# Residue replacements in a minibinder against a hemerythrin-like protein

The target is a hemerythrin-like domain-containing protein from Candidatus Accumulibacter.

Target sequence: MAFLTWRDQYRVGLERIDREHRYLFDLINRFHDGHRGGAEPRELQRMLNDLVQYSEEHFRHEEETMLENEYPGLSAHCGMHEELYLAIFRLSEELAADSSSITMDTHSFLRNWLVSHILTHDLQFADYLATRAEQARRDQDASDAAKAKGGDEAKGAAPHDEA

Starting binder, 67 residues: MSEKEKRERRKLKEFKPYYLVMLELSRALKAGELTEEEFEAMIDFHAVLDKEFKENGVSYQDLKNVN

Predicted complex (target, then binder):
Amino acid sequence: MAFLTWRDQYRVGLERIDREHRYLFDLINRFHDGHRGGAEPRELQRMLNDLVQYSEEHFRHEEETMLENEYPGLSAHCGMHEELYLAIFRLSEELAADSSSITMDTHSFLRNWLVSHILTHDLQFADYLATRAEQARRDQDASDAAKAKGGDEAKGAAPHDEA
Amino acid sequence: MSEKEKRERRKLKEFKPYYLVMLELSRALKAGELTEEEFEAMIDFHAVLDKEFKENGVSYQDLKNVN
């Protein structure tokens, strides 16, 4: 009875990112299961710190990949990642002040944030990459078709055939 | 516009409303506005829709651009 079950539809198609998302799911499940299993506040704090640390590494990898591909949504992604860090710091402060501050709403917040982020923002980055690759293929196919039809008749010597 | 391109545009317009519902559900999920039942339904809806988009050659990028 896993709190957050990995599903194939969460895959964005970038192997490193998909592996890291799956590990984030494991960390959220460990925190949820530990809390419901009566783990001591110090152990819960450690689990939360592990989640924060891994999230930072993961988000940095995402941002680096987006930067390398000139993704227009990079700035918005960085802002969303900062939102999560601030929320986790608030949870850490609440736990330190009152061990009963972690509730089912706490676990739902972490899950909902991560799933929403993947399904809305990470998948759209993957789609952006796929759209660029498909457009390049469509342009090549149009050039190939024009050349097969009769040499110079098509746009093959025109805008997308610089060499 | 070729007949093939007209058919593709009609197909994109057919899928556009479902894409918009998917986006709104994802936004609502992040905002904490979905119940647990709605969360599960949203995940299942996304899986079905993603499969239908792939089977029909529909990309999210093309859906953003169609009216």

All structures and changes in binding are computed, and none has been verified by measurement.

## Trial 1: E40W/K64H

With E40W/K64H, predicted affinity falls relative to the reference, the best design so far, which here is the starting binder. Binder E40 forms a salt bridge with target R7, while K64 only grazes target Q124. The variant cannot be placed reliably on the target. Losing the charge pair is a plausible cause, but neither replacement is tested alone.

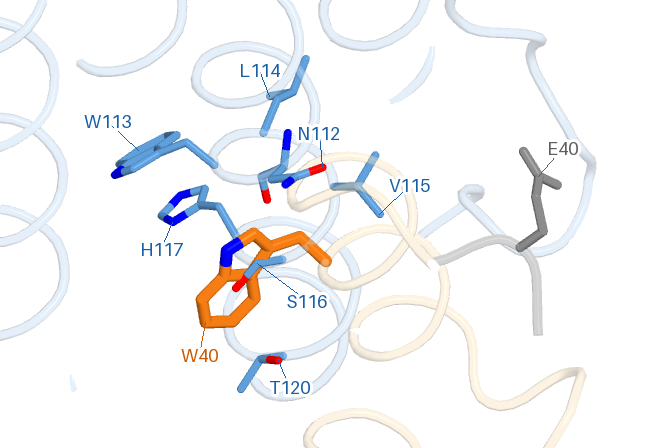
E40W superimposed on the reference pose, with target N112, W113 and S116 drawn; old side chains are gray, new ones orange and target residues blue. Each close-up shows one of several predicted models, with close polar atoms joined by dashes; the text follows the consensus of the predictions, so the two can differ.

## Trial 2: I43V

With I43V, modelled binding comes out much stronger than for the reference. In binder helix 2, I43 packs against target R7 and Y10 and makes a backbone hydrogen bond to Q9. Valine loses that bond but keeps the packing and adds target L119, while binder Y60 gains contact with target Q124. The smaller side chain may let the helix seat more closely. I43V becomes the reference.

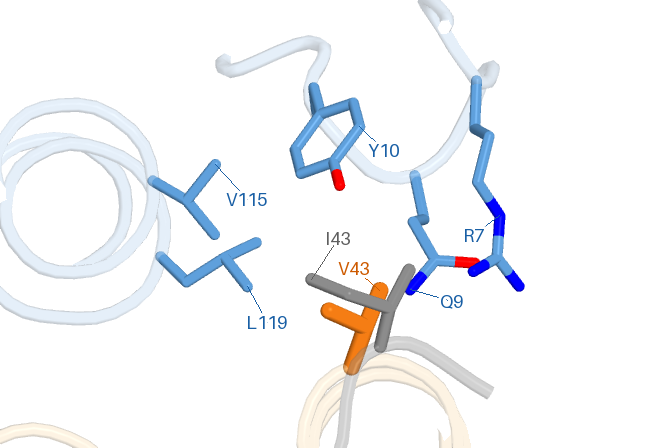
I43V with target R7, Q9, Y10 and L119.

## Trial 3: E36F/H46W

For E36F/H46W, binding is expected to decrease sharply. In helix 2, F36 trades a salt bridge with target R111 for packing against L4, R111 and V115. H46 rests on target L119, whereas W46 finds no lasting partner. The binder shifts, gaining some contacts and losing others, including that of its K30 with target W113. The added aromatic surface apparently does not compensate.

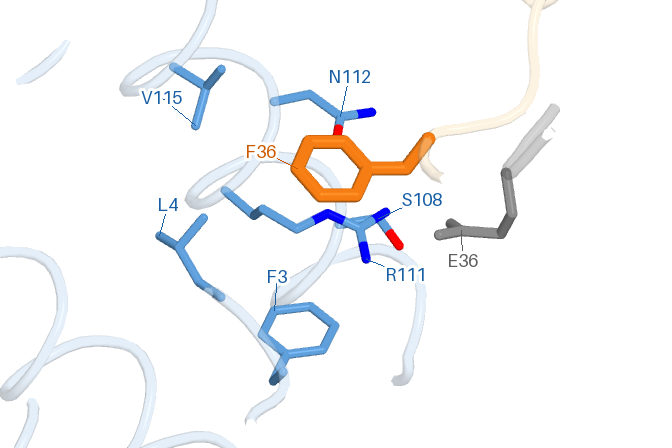
E36F with target L4, R111 and V115.

## Trial 4: D50V

There is reason to expect that D50V makes binding neither appreciably stronger nor weaker. D50, in helix 2, has no persistent target contact, and valine only brushes target L123, suggesting a peripheral position. Binder M42 loses contact with target L119 at no evident net cost. The reference is unchanged.

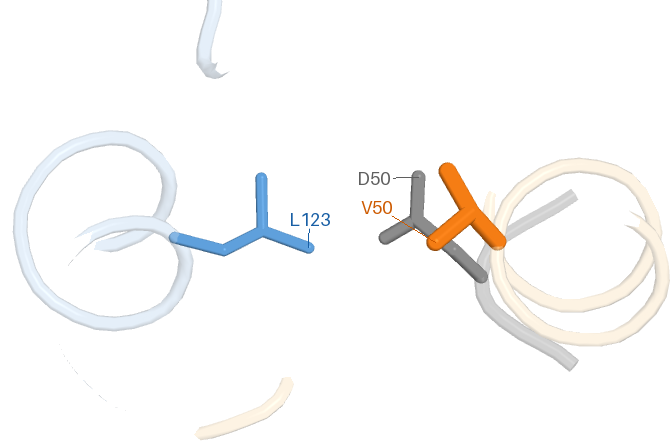
D50V with target L123.

## Trial 5: E36K/F39A

E36K/F39A is predicted to disfavor binding strongly. In the reference, E36 pairs with target R111, and F39, one helical turn away, lies against target R111 and V115. Lysine reverses the charge and alanine removes the ring, so both interactions are probably compromised. No dependable binding geometry emerges.

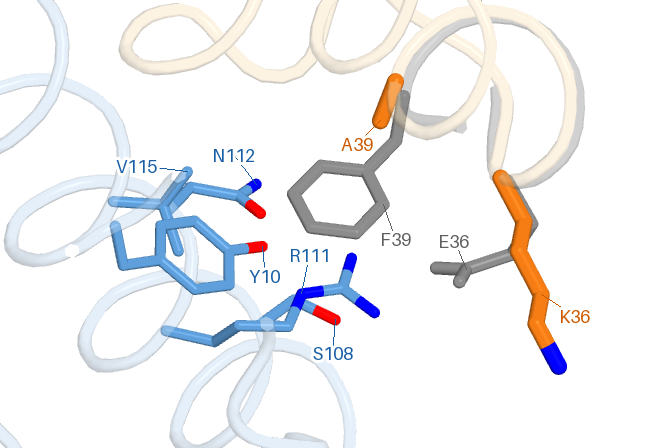
E36K/F39A superimposed on the reference pose, with target R111 and V115.

## Trial 6: L29F

With L29F, computed affinity falls steeply. L29, in binder helix 1, nestles against target N112, V115 and S116 and makes a backbone hydrogen bond to N112. With phenylalanine, the binder's position becomes uncertain, suggesting that a rigid ring does not match a site that suits leucine.

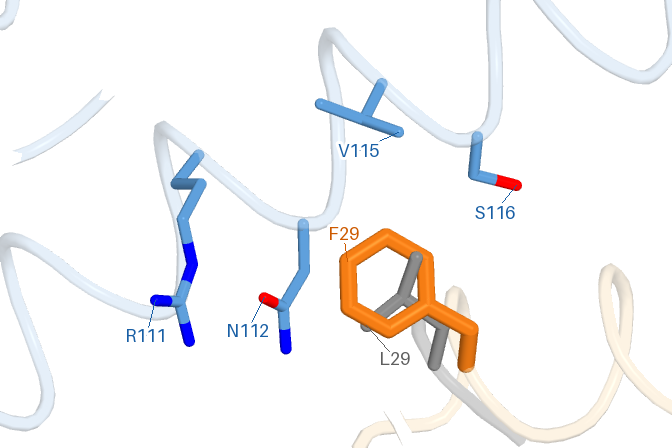
L29F with target N112, V115 and S116.

## Trial 7: S59R

With S59R, predicted binding comes out far weaker than for the reference. S59 sits in a binder loop, in marginal contact with target D127 and T131. Arginine could in principle pair with D127, yet the variant has no well-defined placement. The sparse original contacts do not explain so large a loss.

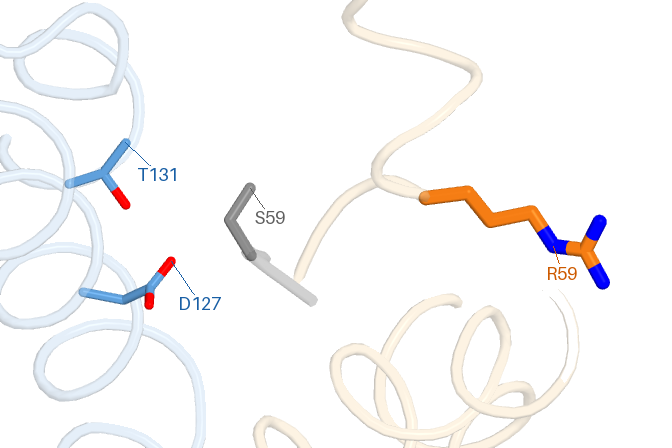
S59R superimposed on the reference pose, with target D127 and T131.

## Trial 8: K30N/Y60S

For K30N/Y60S, binding is expected to drop substantially. K30, in helix 1, forms a salt bridge with target E83 and leans on W113. Y60, in helix 3, packs against target Q124 and D127, with a backbone hydrogen bond to D127. Both side chains shrink, and no reliable complex results. Their separate effects are unresolved.

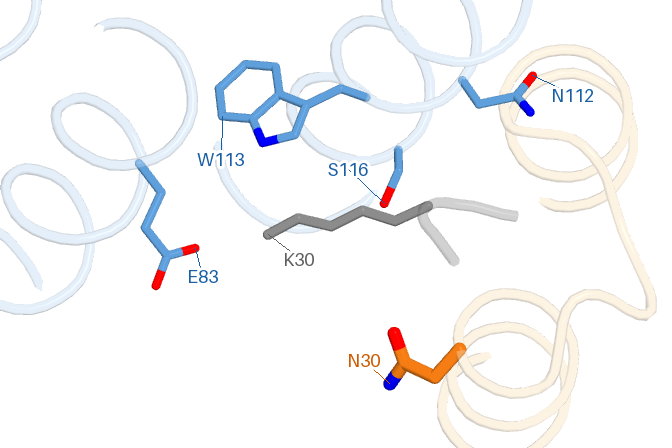
K30N superimposed on the reference pose, with target E83 and W113.

## Trial 9: E36K

There is reason to expect that E36K alone makes binding much weaker. It puts a positive charge where glutamate paired with target R111, and the binder no longer settles into a credible position. The charge reversal is thus damaging even with F39 intact.

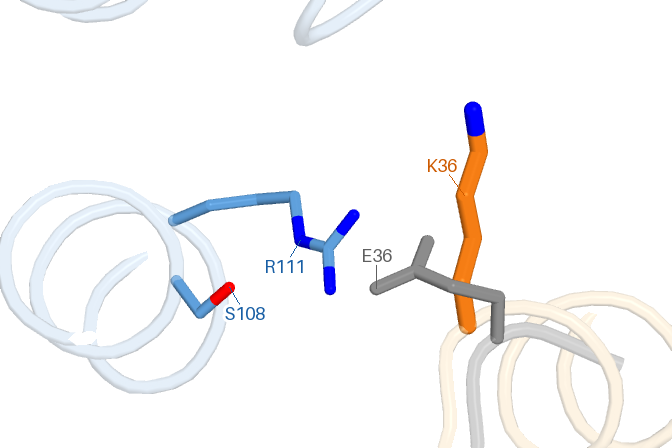
E36K superimposed on the reference pose, with target S108 and R111.

## Trial 10: F39H

F39H is predicted to disfavor binding heavily. Phenylalanine covers target R111 and V115, whereas the histidine variant has no trustworthy placement. The smaller, more polar ring is probably a poor partner for valine and the aliphatic stretch of arginine.

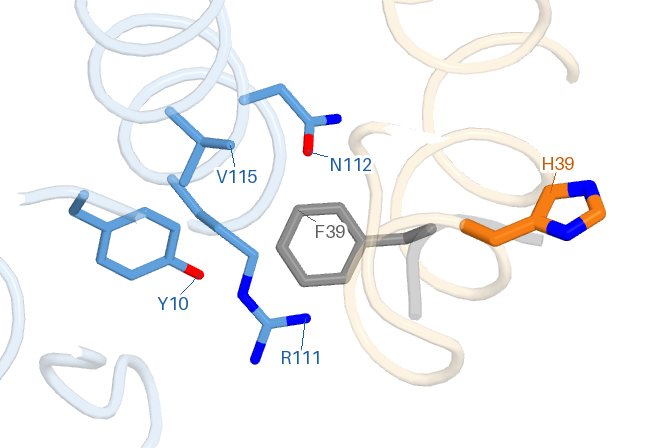
F39H with target R111 and V115.

## Trial 11: F39W

With F39W, predicted affinity falls sharply. Tryptophan retains the packing against target R111 and V115 and adds a hydrogen bond to N112, while binder M42 loses target L119. That contact also disappears in the neutral D50V trial, so it is an insufficient explanation. Together with F39H, the result suggests a site sensitive to ring size and polarity.

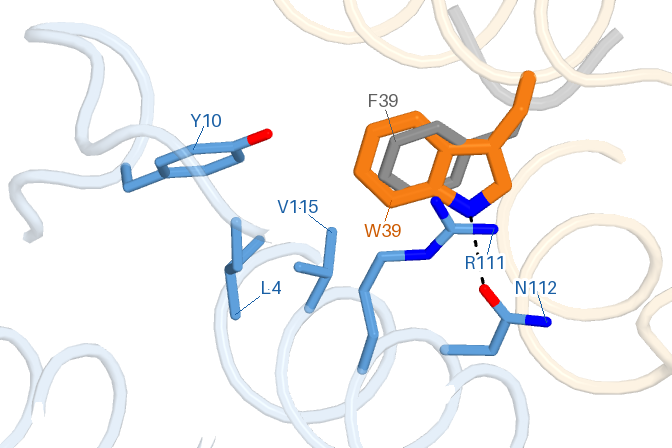
F39W with target R111, N112 and V115.

## Trial 12: K30L

With K30L, modelled binding comes out weaker than for the reference. Leucine keeps contact with target W113 and adds S116, but gives up the salt bridge to E83. A purely nonpolar side chain may be less suitable beside this acidic target residue.

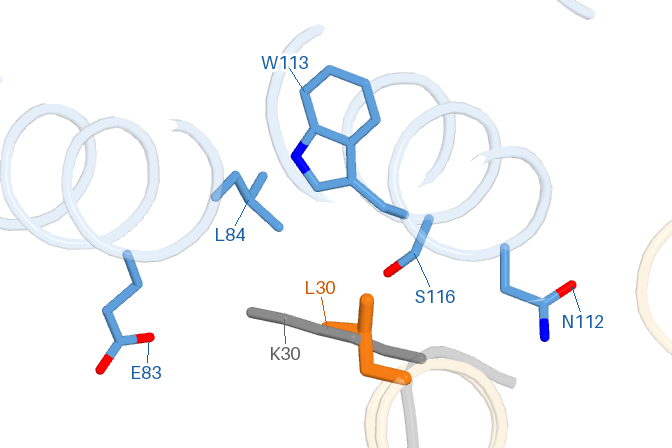
K30L with target E83, W113 and S116.

## Trial 13: E36Q

For E36Q, binding is expected to decrease greatly. Glutamine resembles glutamate in size but cannot form the salt bridge with target R111, and the variant's placement is unreliable. Alongside E36K, this points to the negative charge itself as the important feature.

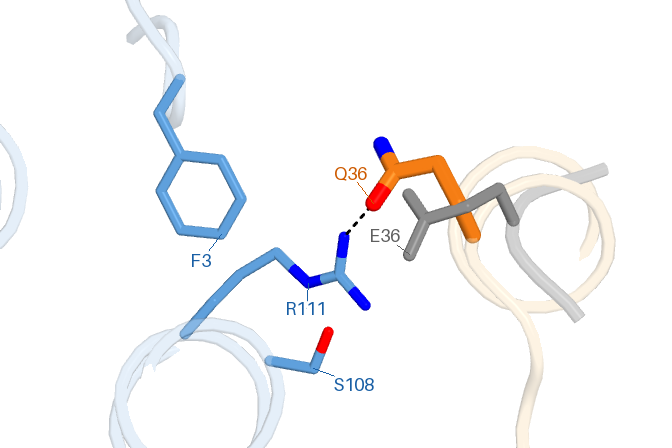
E36Q with target S108 and R111.

## Trial 14: L29V/S59K

There is reason to expect that L29V/S59K makes binding far weaker. V29 keeps target N112 and S116 but loses V115 and the backbone hydrogen bond. K59 lies against target D127 without forming a salt bridge. Binder S26 and K30 gain hydrogen bonds to target H121 and H117, respectively, while binder F39 and M42 lose target R111 and L119. Either replacement could drive the decline.

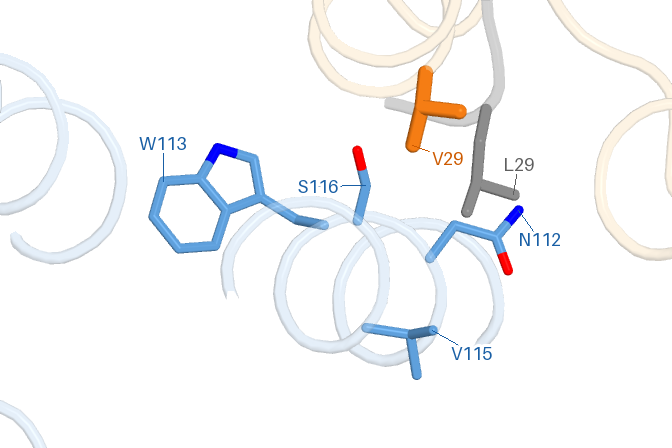
L29V with target N112, V115 and S116.

## Trial 15: A47R

A47R is predicted to disfavor binding strongly. Both alanine and arginine at this helix 2 position contact target Q9, but binder L29 and M42 lose their contacts with target V115 and L119. The long, charged side chain may disturb how the helices lie against the target.

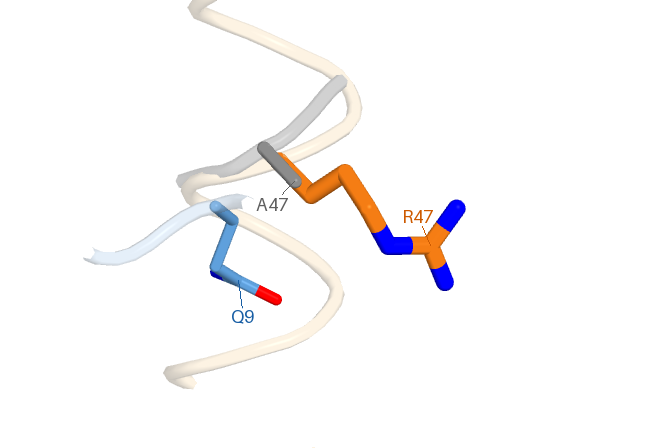
A47R with target Q9.

## Trial 16: K30H/K64M

With K30H/K64M, predicted affinity rises. H30 stays against target W113 without the E83 salt bridge, which is therefore dispensable in this combination. In helix 3, M64 packs against target Q124, which lysine only grazed, and binder Q61 gains contact with target Y128 and a hydrogen bond to the Q124 backbone. Binder Y60 loses target Q124, and binder S26 loses its backbone hydrogen bond to target S116. A polar ring beside W113 and better packing around Q124 may both help, but neither replacement is isolated. Both join I43V in the new reference.

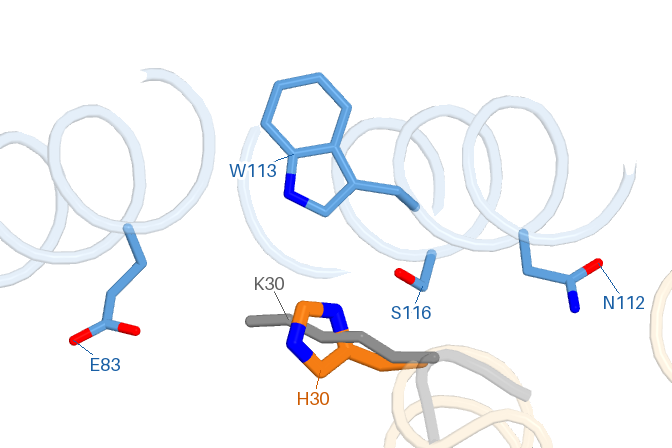
K30H with target E83, W113 and S116.

## Trial 17: E14A/L29I

With E14A/L29I, computed binding comes out weaker than for the reference. Neither glutamate nor alanine at binder position 14, in helix 1, holds a target contact. I29 keeps target N112 and S116 but, like V29, misses V115. New hydrogen bonds from binder H30 and V43 to target S116 and Q9 do not offset the decline. Isoleucine's branching may fit poorly, although an indirect effect of E14A remains possible.

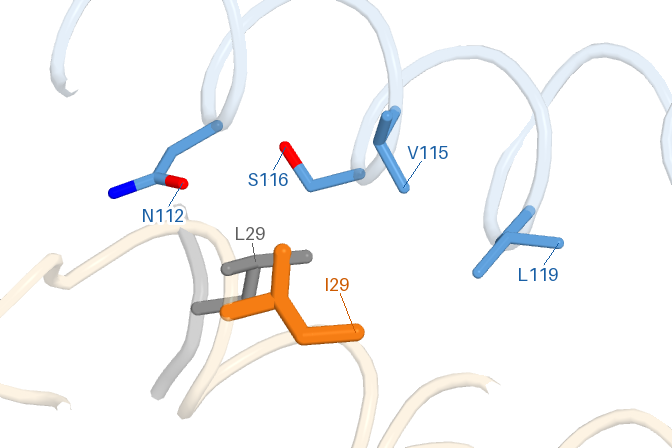
L29I with target N112, V115 and S116.

## Final design and target preferences

The best design is K30H/I43V/K64M, from trial 16. It is predicted to bind much more strongly than the starting binder, with a confidently modelled interface.

Final sequence: MSEKEKRERRKLKEFKPYYLVMLELSRALHAGELTEEEFEAMVDFHAVLDKEFKENGVSYQDLMNVN

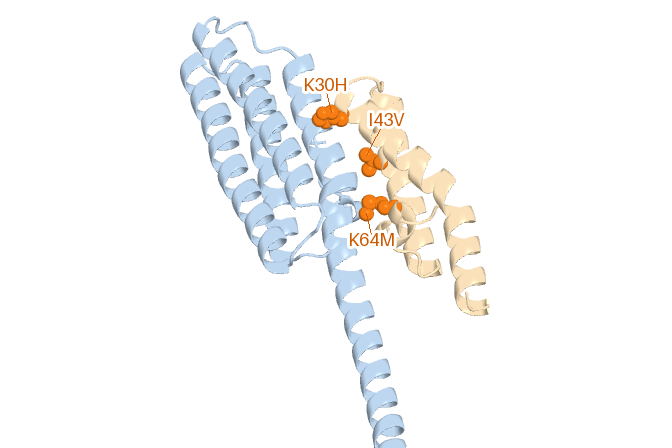
The final complex, with the target pale blue, the binder pale orange and the replaced side chains as orange spheres.

The predictions favor closely fitted nonpolar side chains at the center of the interface: binder L29 against target N112, V115 and S116, F39 against target R111 and V115, and V43 against target R7 and Y10. Binder M42 and H46 cover target L119, and alanine is preferred to arginine at position 47, facing target Q9.

Acidic binder residues meet the target's arginines. E36 pairs with R111 and is supported by single replacements, whereas the evidence for E40 and D44 at R7 is less direct. Binder H30 on target W113 and M64 on target Q124 are favored as a pair, and binder Y60 and Q61 hold the region around target D127.

The predictions argue against removing the charge at binder position 36, departing from leucine at 29 or phenylalanine at 39, and placing long basic side chains at 47 or 59. An added contact or hydrogen bond does not by itself improve predicted binding, and fit appears to matter more than bulk.